Student: The target is a bacterial DUF4160 domain-containing protein: MTVHQPVHPEWSLEAENELFEMANLYPRDTGLPMTVWVSPRGNARHDVRVKVCRPHGDRMIVEDTAVVGVRPEPRVIEGPLATADFHRVAAWIRLNEAALVGYWDGDLSTGQFVRALQTV

The starting nanobody, numbered sequentially, is: QVQLVESGGGLVQAGGSLRLSCAASGSTDDILQRGWYRQAPGKQRELVAAINWKDRTKYADSVKGRFTISRDNAKNTVYLQMNSLKPGDTAVYYCNLVKNEDFEMVDYWGQGTQVTVSS

Co-folded model of the target and the binder:
């Protein structure tokens, strides 16, 4: 149920993609062992965070996830998350903090964000 | 969880103007985008205008320069100002709201308001 439309195929106009999207990132995109979700801020009152699928692989299991904050330092907001997985996710977050914040703040389009990512 | 109430449609003479409104109520956190779509009989629903949370806008080519989307955050309301109306603008206009619900984009739709442009 959580694998939906980070990009709407019938709306894949360049200008619509610039307006809003969400990013689903697979292990091949990040170097992490699990799928990662990233969204823009919208009118949210909280700061940037990343959602991860606790099971490894290209899986998207909505009931088995954790949420990790980005700044001032990575930390588990909604868990649990295995210690080894947290360290991997935290390293990826630190490596990509500027890109994650830029996407959250709307300064990067989804395409720009994905191109700016560095793998761990 | 979000209700959308449209108003401002009706019958108007070609060259005239209308202003559509769409008030949102309920859970209004995590809104990513508001928009207007239209559907004429026998045609697919098409985007008319959209405005995102940073006030960036997009318009269908057929309405650029004539239509303006705007937002009043205090009233949770989005507007579509339609000027220089043509018979080809006749359609049911639907407002749209996109939310981020737990990292899932969820669309909400209004019931639609008829706009009819006569010569």

Tutor: Every structure and binding effect here is a computer prediction rather than a measurement.

Student: What does D107E do to the nanobody?

Tutor: Its predicted effect is positive. In CDR3, D107 only grazes target H8, and the longer glutamate lies near target E14, a like charge, which hardly explains a gain. The benefit may arise elsewhere: binder D30 gains a hydrogen bond to target H46, and binder Q33 bonds to the backbone of target N17 and L19, although binder N100 loses its packing on target M22. This variant becomes the parent, the best design so far, on which further swaps are made.

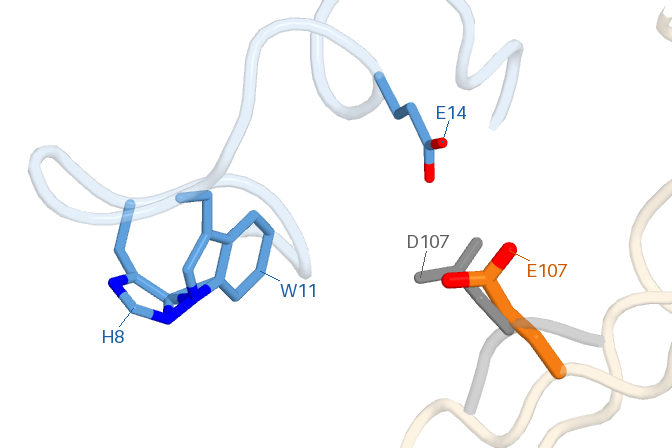
Binder swap D107E near target H8, W11 and E14, with the old side chain gray, the new one orange and target residues blue. These views use one predicted model apiece and draw its polar contacts as dashes; the text counts only contacts that most of the models share.

Student: How about D102S?

Tutor: The predicted effect is strongly negative. D102, in CDR3, holds target K51 through a salt bridge and a backbone hydrogen bond. With serine, the nanobody has no reliable placement on the target, suggesting that this lysine needs a charged partner. The parent stays.

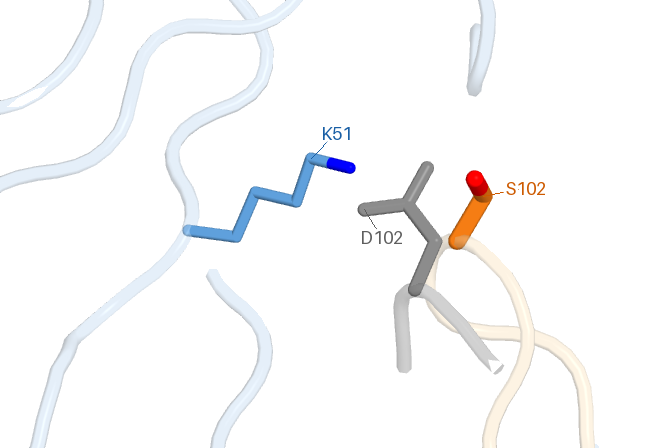
Binder swap D102S beside target K51.

Student: And the same exchange in CDR1, D29S?

Tutor: It also has a large negative predicted effect, and is dropped. The binding mode becomes uncertain, though D29 only brushes target N43 and R45 in this parent. It forms a salt bridge with R45 in the starting design, so its charge may matter, but the parent's contacts don't explain so large a loss.

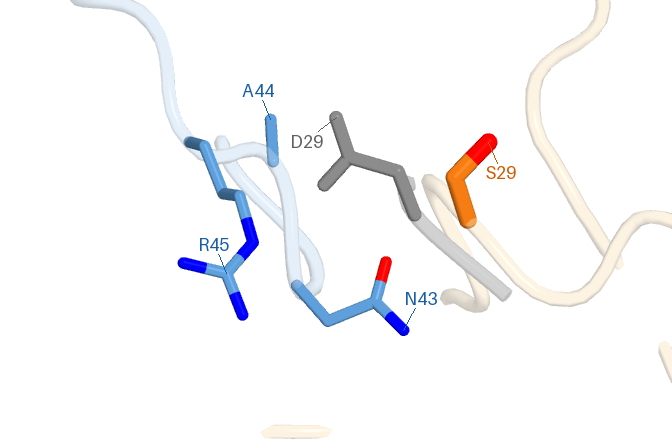
Binder swap D29S with target N43, A44 and R45.

Student: What happens with I31Q?

Tutor: The prediction is sharply negative, so isoleucine stays. This CDR1 residue packs against target N43 and hydrogen-bonds to it through the backbone. Glutamine has the same backbone atoms, yet gives no convincing complex. Perhaps the branched, hydrophobic side chain holds the loop where those bonds can form.

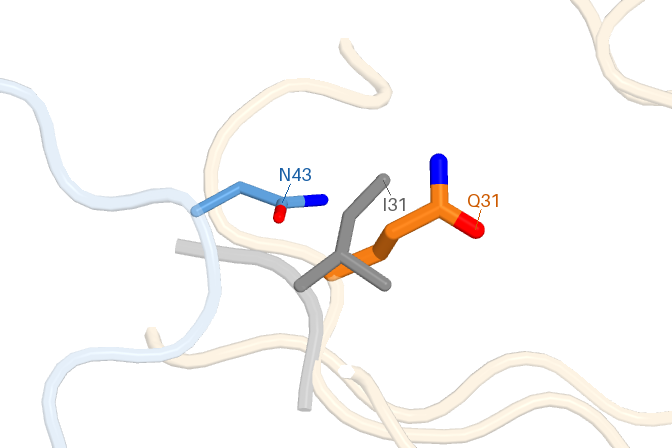
Binder swap I31Q beside target N43.

Student: What about F103L?

Tutor: Here the predicted effect is heavily negative. F103, in CDR3, lies against target W37, V38, S39, R49, V50 and K51, a patch made largely of strands. Leucine is hydrophobic too, but the model cannot dock it with confidence. A broad, flat ring probably covers this surface as a smaller side chain cannot. F103 remains.

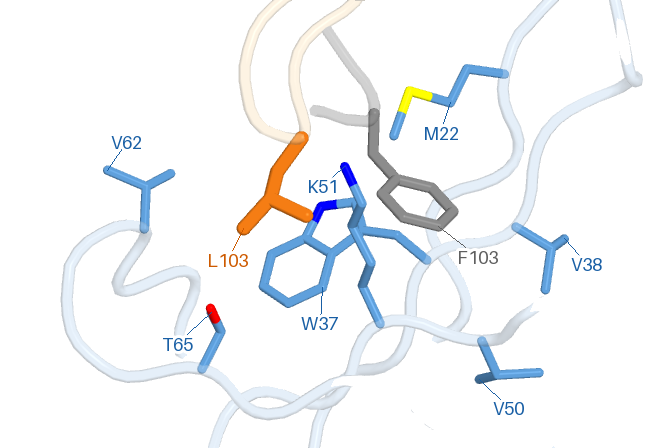
Binder swap F103L among target M22, W37, V38, V50, K51, V62 and T65.

Student: How does N52D+R56P fare?

Tutor: The pair has a strongly negative predicted effect and is discarded. In CDR2, N52 packs on target L19 and hydrogen-bonds to its backbone, while R56 scarcely reaches that leucine. The variant has no trustworthy pose. Aspartate loses the amide's hydrogen bond donor and proline may distort the loop, but either swap could be responsible.

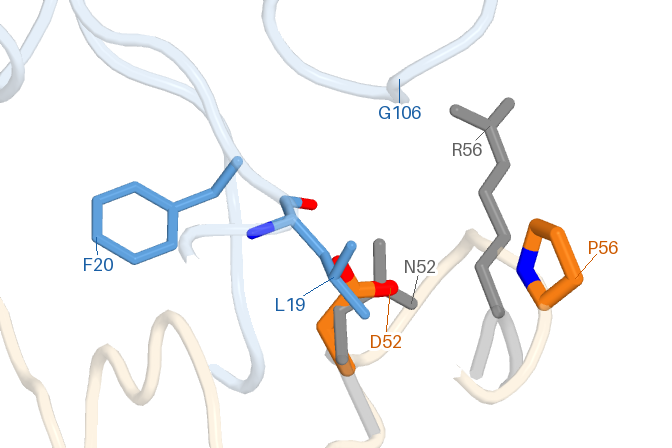
Binder swaps N52D+R56P, laid onto the parent's pose, with target L19, F20 and G106.

Student: What does Q33M give?

Tutor: A large negative effect is predicted. Q33, in CDR1, packs on target L19 and F20 while hydrogen-bonding to the backbone of target N17 and L19. With methionine, no dependable complex emerges. It could supply packing but lacks the amide, so the polar bonds seem important. The parent keeps glutamine.

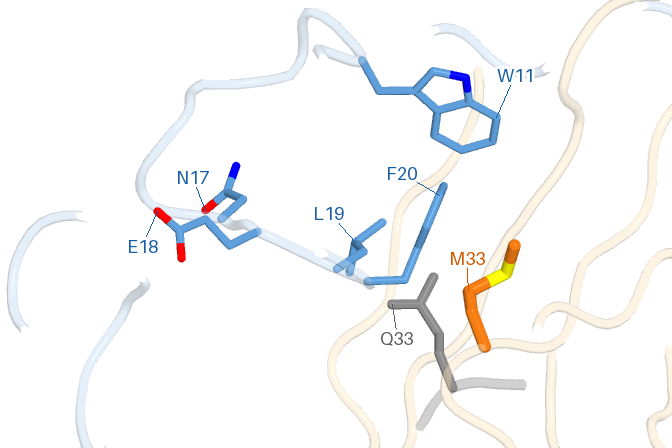
Binder swap Q33M with target W11, N17, E18, L19 and F20.

Student: And M105P?

Tutor: The predicted effect is strongly positive. In CDR3, methionine rests on target P6, E18 and F20, whereas proline rests on F20 and M22. Binder L32 also gains packing on target P40, and binder N100 regains it on M22. The compact ring may suit this hydrophobic spot while stiffening the loop in a useful shape. This is the new parent.

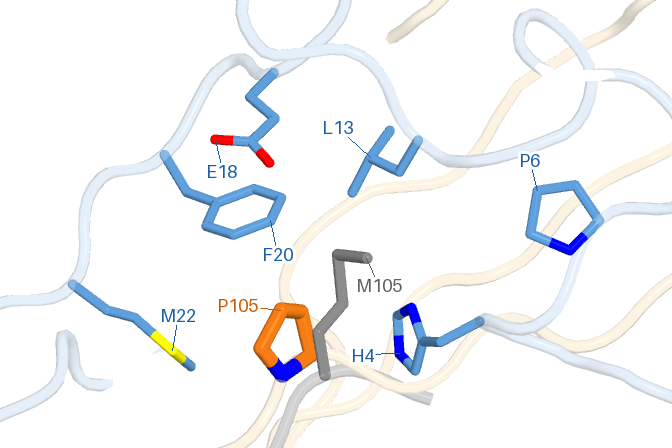
Binder swap M105P with target H4, P6, L13, E18, F20 and M22.

Student: What comes of K58I?

Tutor: It is negative in the prediction, and lysine stays. K58, in CDR2, packs on target L19 and hydrogen-bonds to the backbone of target E16. Isoleucine keeps the packing but cannot make the bond, and binder L32 slips off target P40. The lysine's polar tip apparently adds something that packing alone does not.

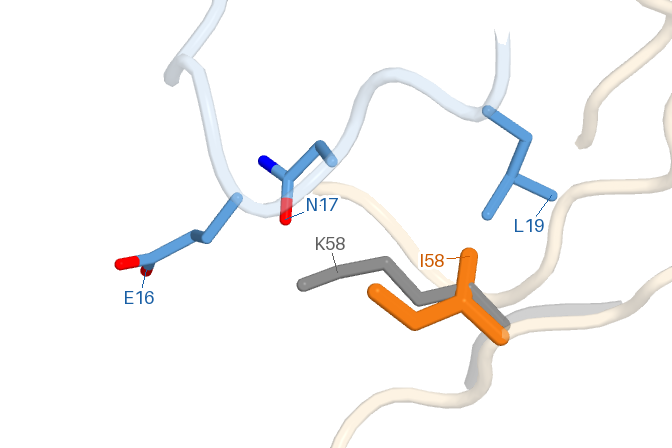
Binder swap K58I near target E16, N17 and L19.

Student: What if position 105 changes again, with P105L?

Tutor: That has a large negative predicted effect. Leucine still packs on target F20 and M22 and even reaches target H4, but binder L32 loses target P40. Since both methionine and leucine trail proline, its shape or backbone restraint probably matters more than hydrophobic reach. Proline is retained.

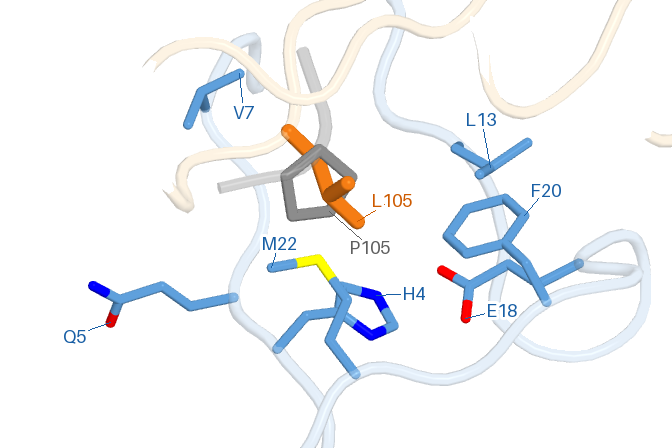
Binder swap P105L with target H4, Q5, V7, L13, E18, F20 and M22.

Student: How does N100D compare?

Tutor: Its predicted effect is about neutral. At this CDR3 position, asparagine and aspartate both pack on target M22 and hydrogen-bond to target S39. They are similar in size and either can accept a bond from serine, so the charge seems to matter little. The parent is unchanged.

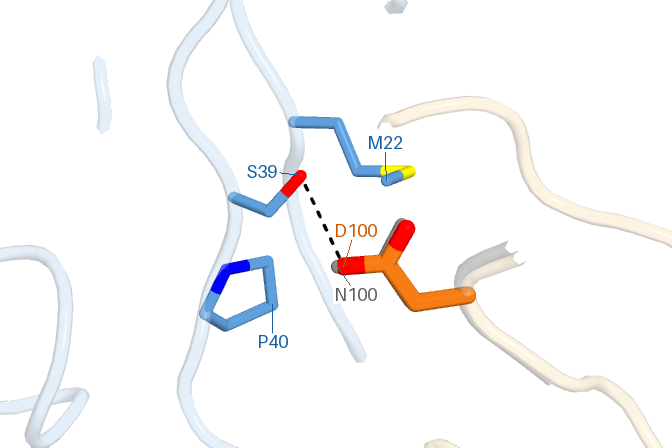
Binder swap N100D with target M22, S39 and P40.

Student: And K54N?

Tutor: The effect is predicted to be negative. K54 reaches from CDR2 to form a salt bridge with the target's D107 and hydrogen bonds to the backbone of target D105 and G106. Asparagine makes no consistent contact, presumably because it is short and uncharged. K54 is kept.

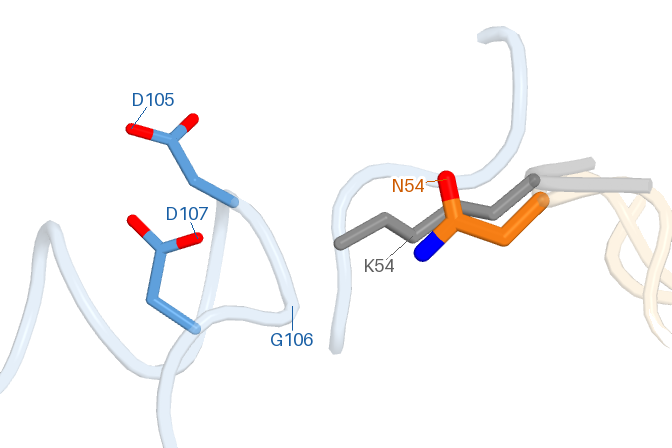
Binder swap K54N facing target D105, G106 and D107.

Student: What about D29S+F103M?

Tutor: Together their predicted effect is strongly negative, and neither is adopted. In this parent, D29 has a salt bridge with target R45, and F103 covers the target patch around W37 and V50. The variant gives up both charge and ring, and its placement is uncertain. D29S alone already hurts an earlier parent, so methionine's share is unknown.

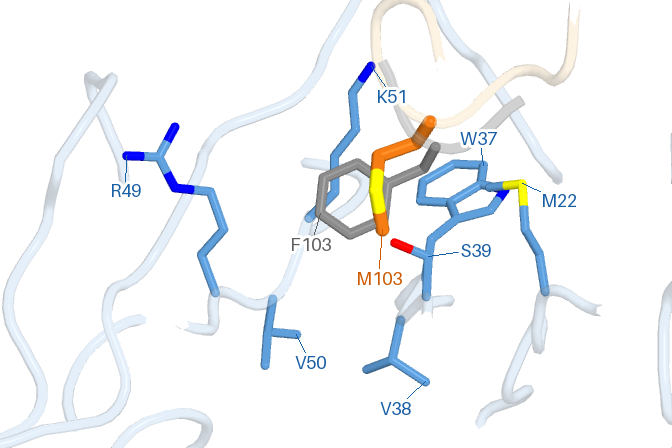
The F103M swap of the pair, with target M22, W37, V38, S39, R49, V50 and K51.

Student: How does E104P+P105E turn out?

Tutor: The predicted effect is negative by a wide margin. Binder E104 only skims target M22 and W37, while P105 packs on target F20 and M22. Exchanging them leaves no credible pose. This moves the backbone restraint and puts a charge at a hydrophobic spot, and either could be costly. The parent stands.

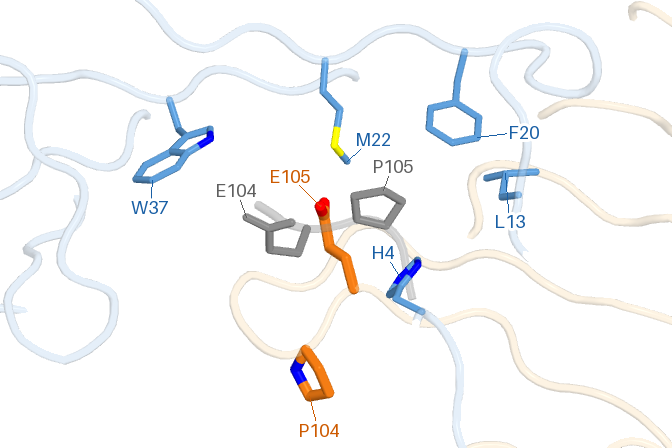
Binder swaps E104P+P105E, laid onto the parent's pose, with target H4, L13, F20, M22 and W37.

Student: What happens with I31T+E107R?

Tutor: A strongly negative effect is predicted, and the pair is set aside. The nanobody adopts a different pose. Where I31 bonds to and packs on target N43, threonine merely grazes target T110. E107 lightly touches target W11 and S12, and arginine finds no lasting partner. Losing the hold on N43 could explain it, but the charge reversal may contribute.

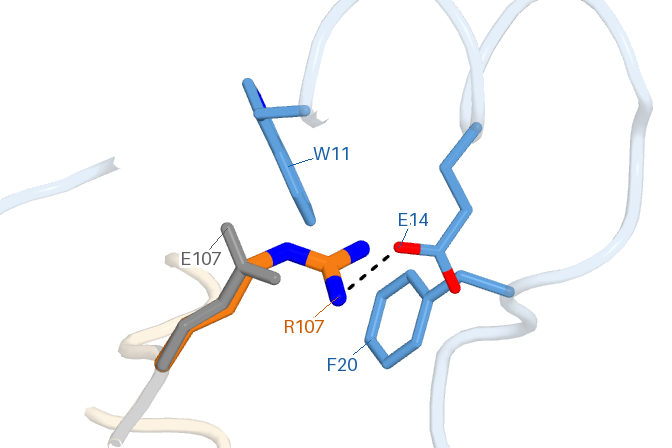
The E107R swap of the pair, in an overlay of parent and variant, with target W11, E14 and F20.

Student: And D30G+N100D?

Tutor: This pair has a positive predicted effect. Glycine keeps the backbone hydrogen bond to target N43 but gives up D30's contacts with target A44 and H46. Binder D29 now packs on A44 and bonds to the backbone of target R45, and binder E104 packs on target W37. D100 preserves the contacts with target M22 and S39. As N100D alone is neutral on the same parent, the gain probably comes from glycine letting CDR1 settle, alone or in concert with D100. Both swaps carry forward.

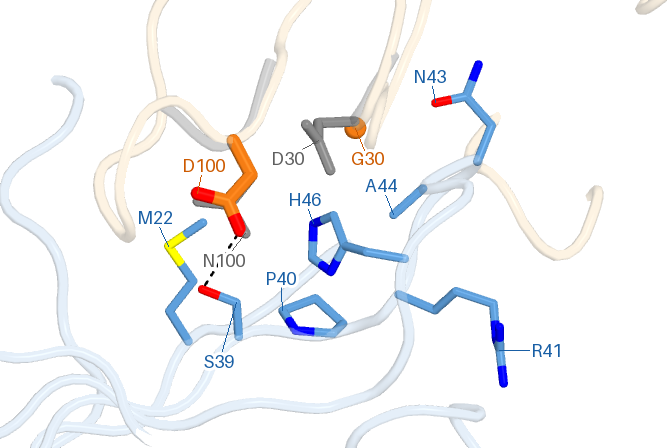
Binder swaps D30G+N100D with target M22, S39, P40, R41, N43, A44 and H46.

Student: What does L32F+R56K do?

Tutor: Its predicted effect is strongly negative. In CDR1, phenylalanine keeps leucine's packing on target F20 and P40 and adds G42. Position 56 stays marginal, brushing target E18 instead of L19. Binder Q33, L47 and A50 gain packing on target W11, but Q33 loses its bonds to the backbone of target N17 and L19, and L47 leaves N17. The bulkier ring may shift the interface, though the swaps cannot be separated. Neither is kept.

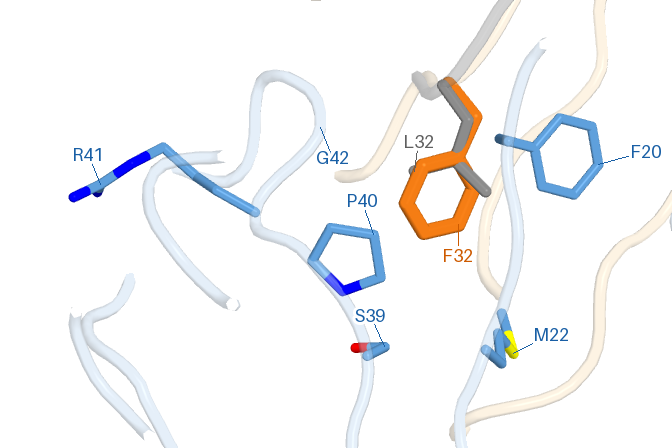
The L32F swap of the pair, with target F20, M22, S39, P40, R41 and G42.

Student: Which design is best overall?

Tutor: The one carrying D30G+N100D+M105P+D107E, with a confidently modelled interface and a large positive predicted effect relative to the start. Its sequence is: QVQLVESGGGLVQAGGSLRLSCAASGSTDGILQRGWYRQAPGKQRELVAAINWKDRTKYADSVKGRFTISRDNAKNTVYLQMNSLKPGDTAVYYCNLVKDEDFEPVEYWGQGTQVTVSS

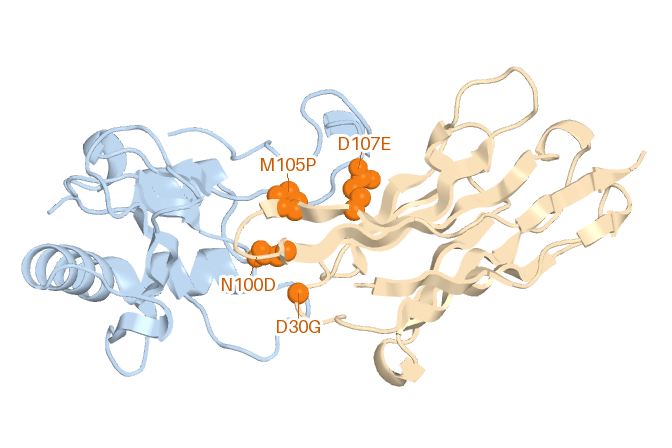
The whole final complex, with the target pale blue, the binder pale orange and side chains that differ from the start as orange spheres.

Student: So what does this target want from a binder?

Tutor: In CDR3, the predictions favor an aromatic ring at 103 over the target's W37 and V50 patch, an acid at 102 for target K51, and proline at 105 against target F20 and M22. Position 100 takes asparagine or aspartate beside target S39. Glutamate is preferred to aspartate at 107, and ends up against target H8 and L13.

In CDR1, they favor a backbone fitted around target N43, with aspartate at 29, probably glycine at 30 and isoleucine at 31, plus glutamine at 33 to bond with the backbone of target N17 and L19. In CDR2, they favor lysines at 54 and 58, reaching target D107 and the E16 backbone. Binder W53 packs around target P40 throughout the comparison of first and final designs but is never varied, and L32 and N52 change only in pairs, so their needs are less certain.

The predictions argue against removing those charges, replacing hydrogen-bonding side chains with hydrophobic ones, shrinking F103 or replacing P105. Extra packing is no guarantee of a better design, especially when established contacts are lost.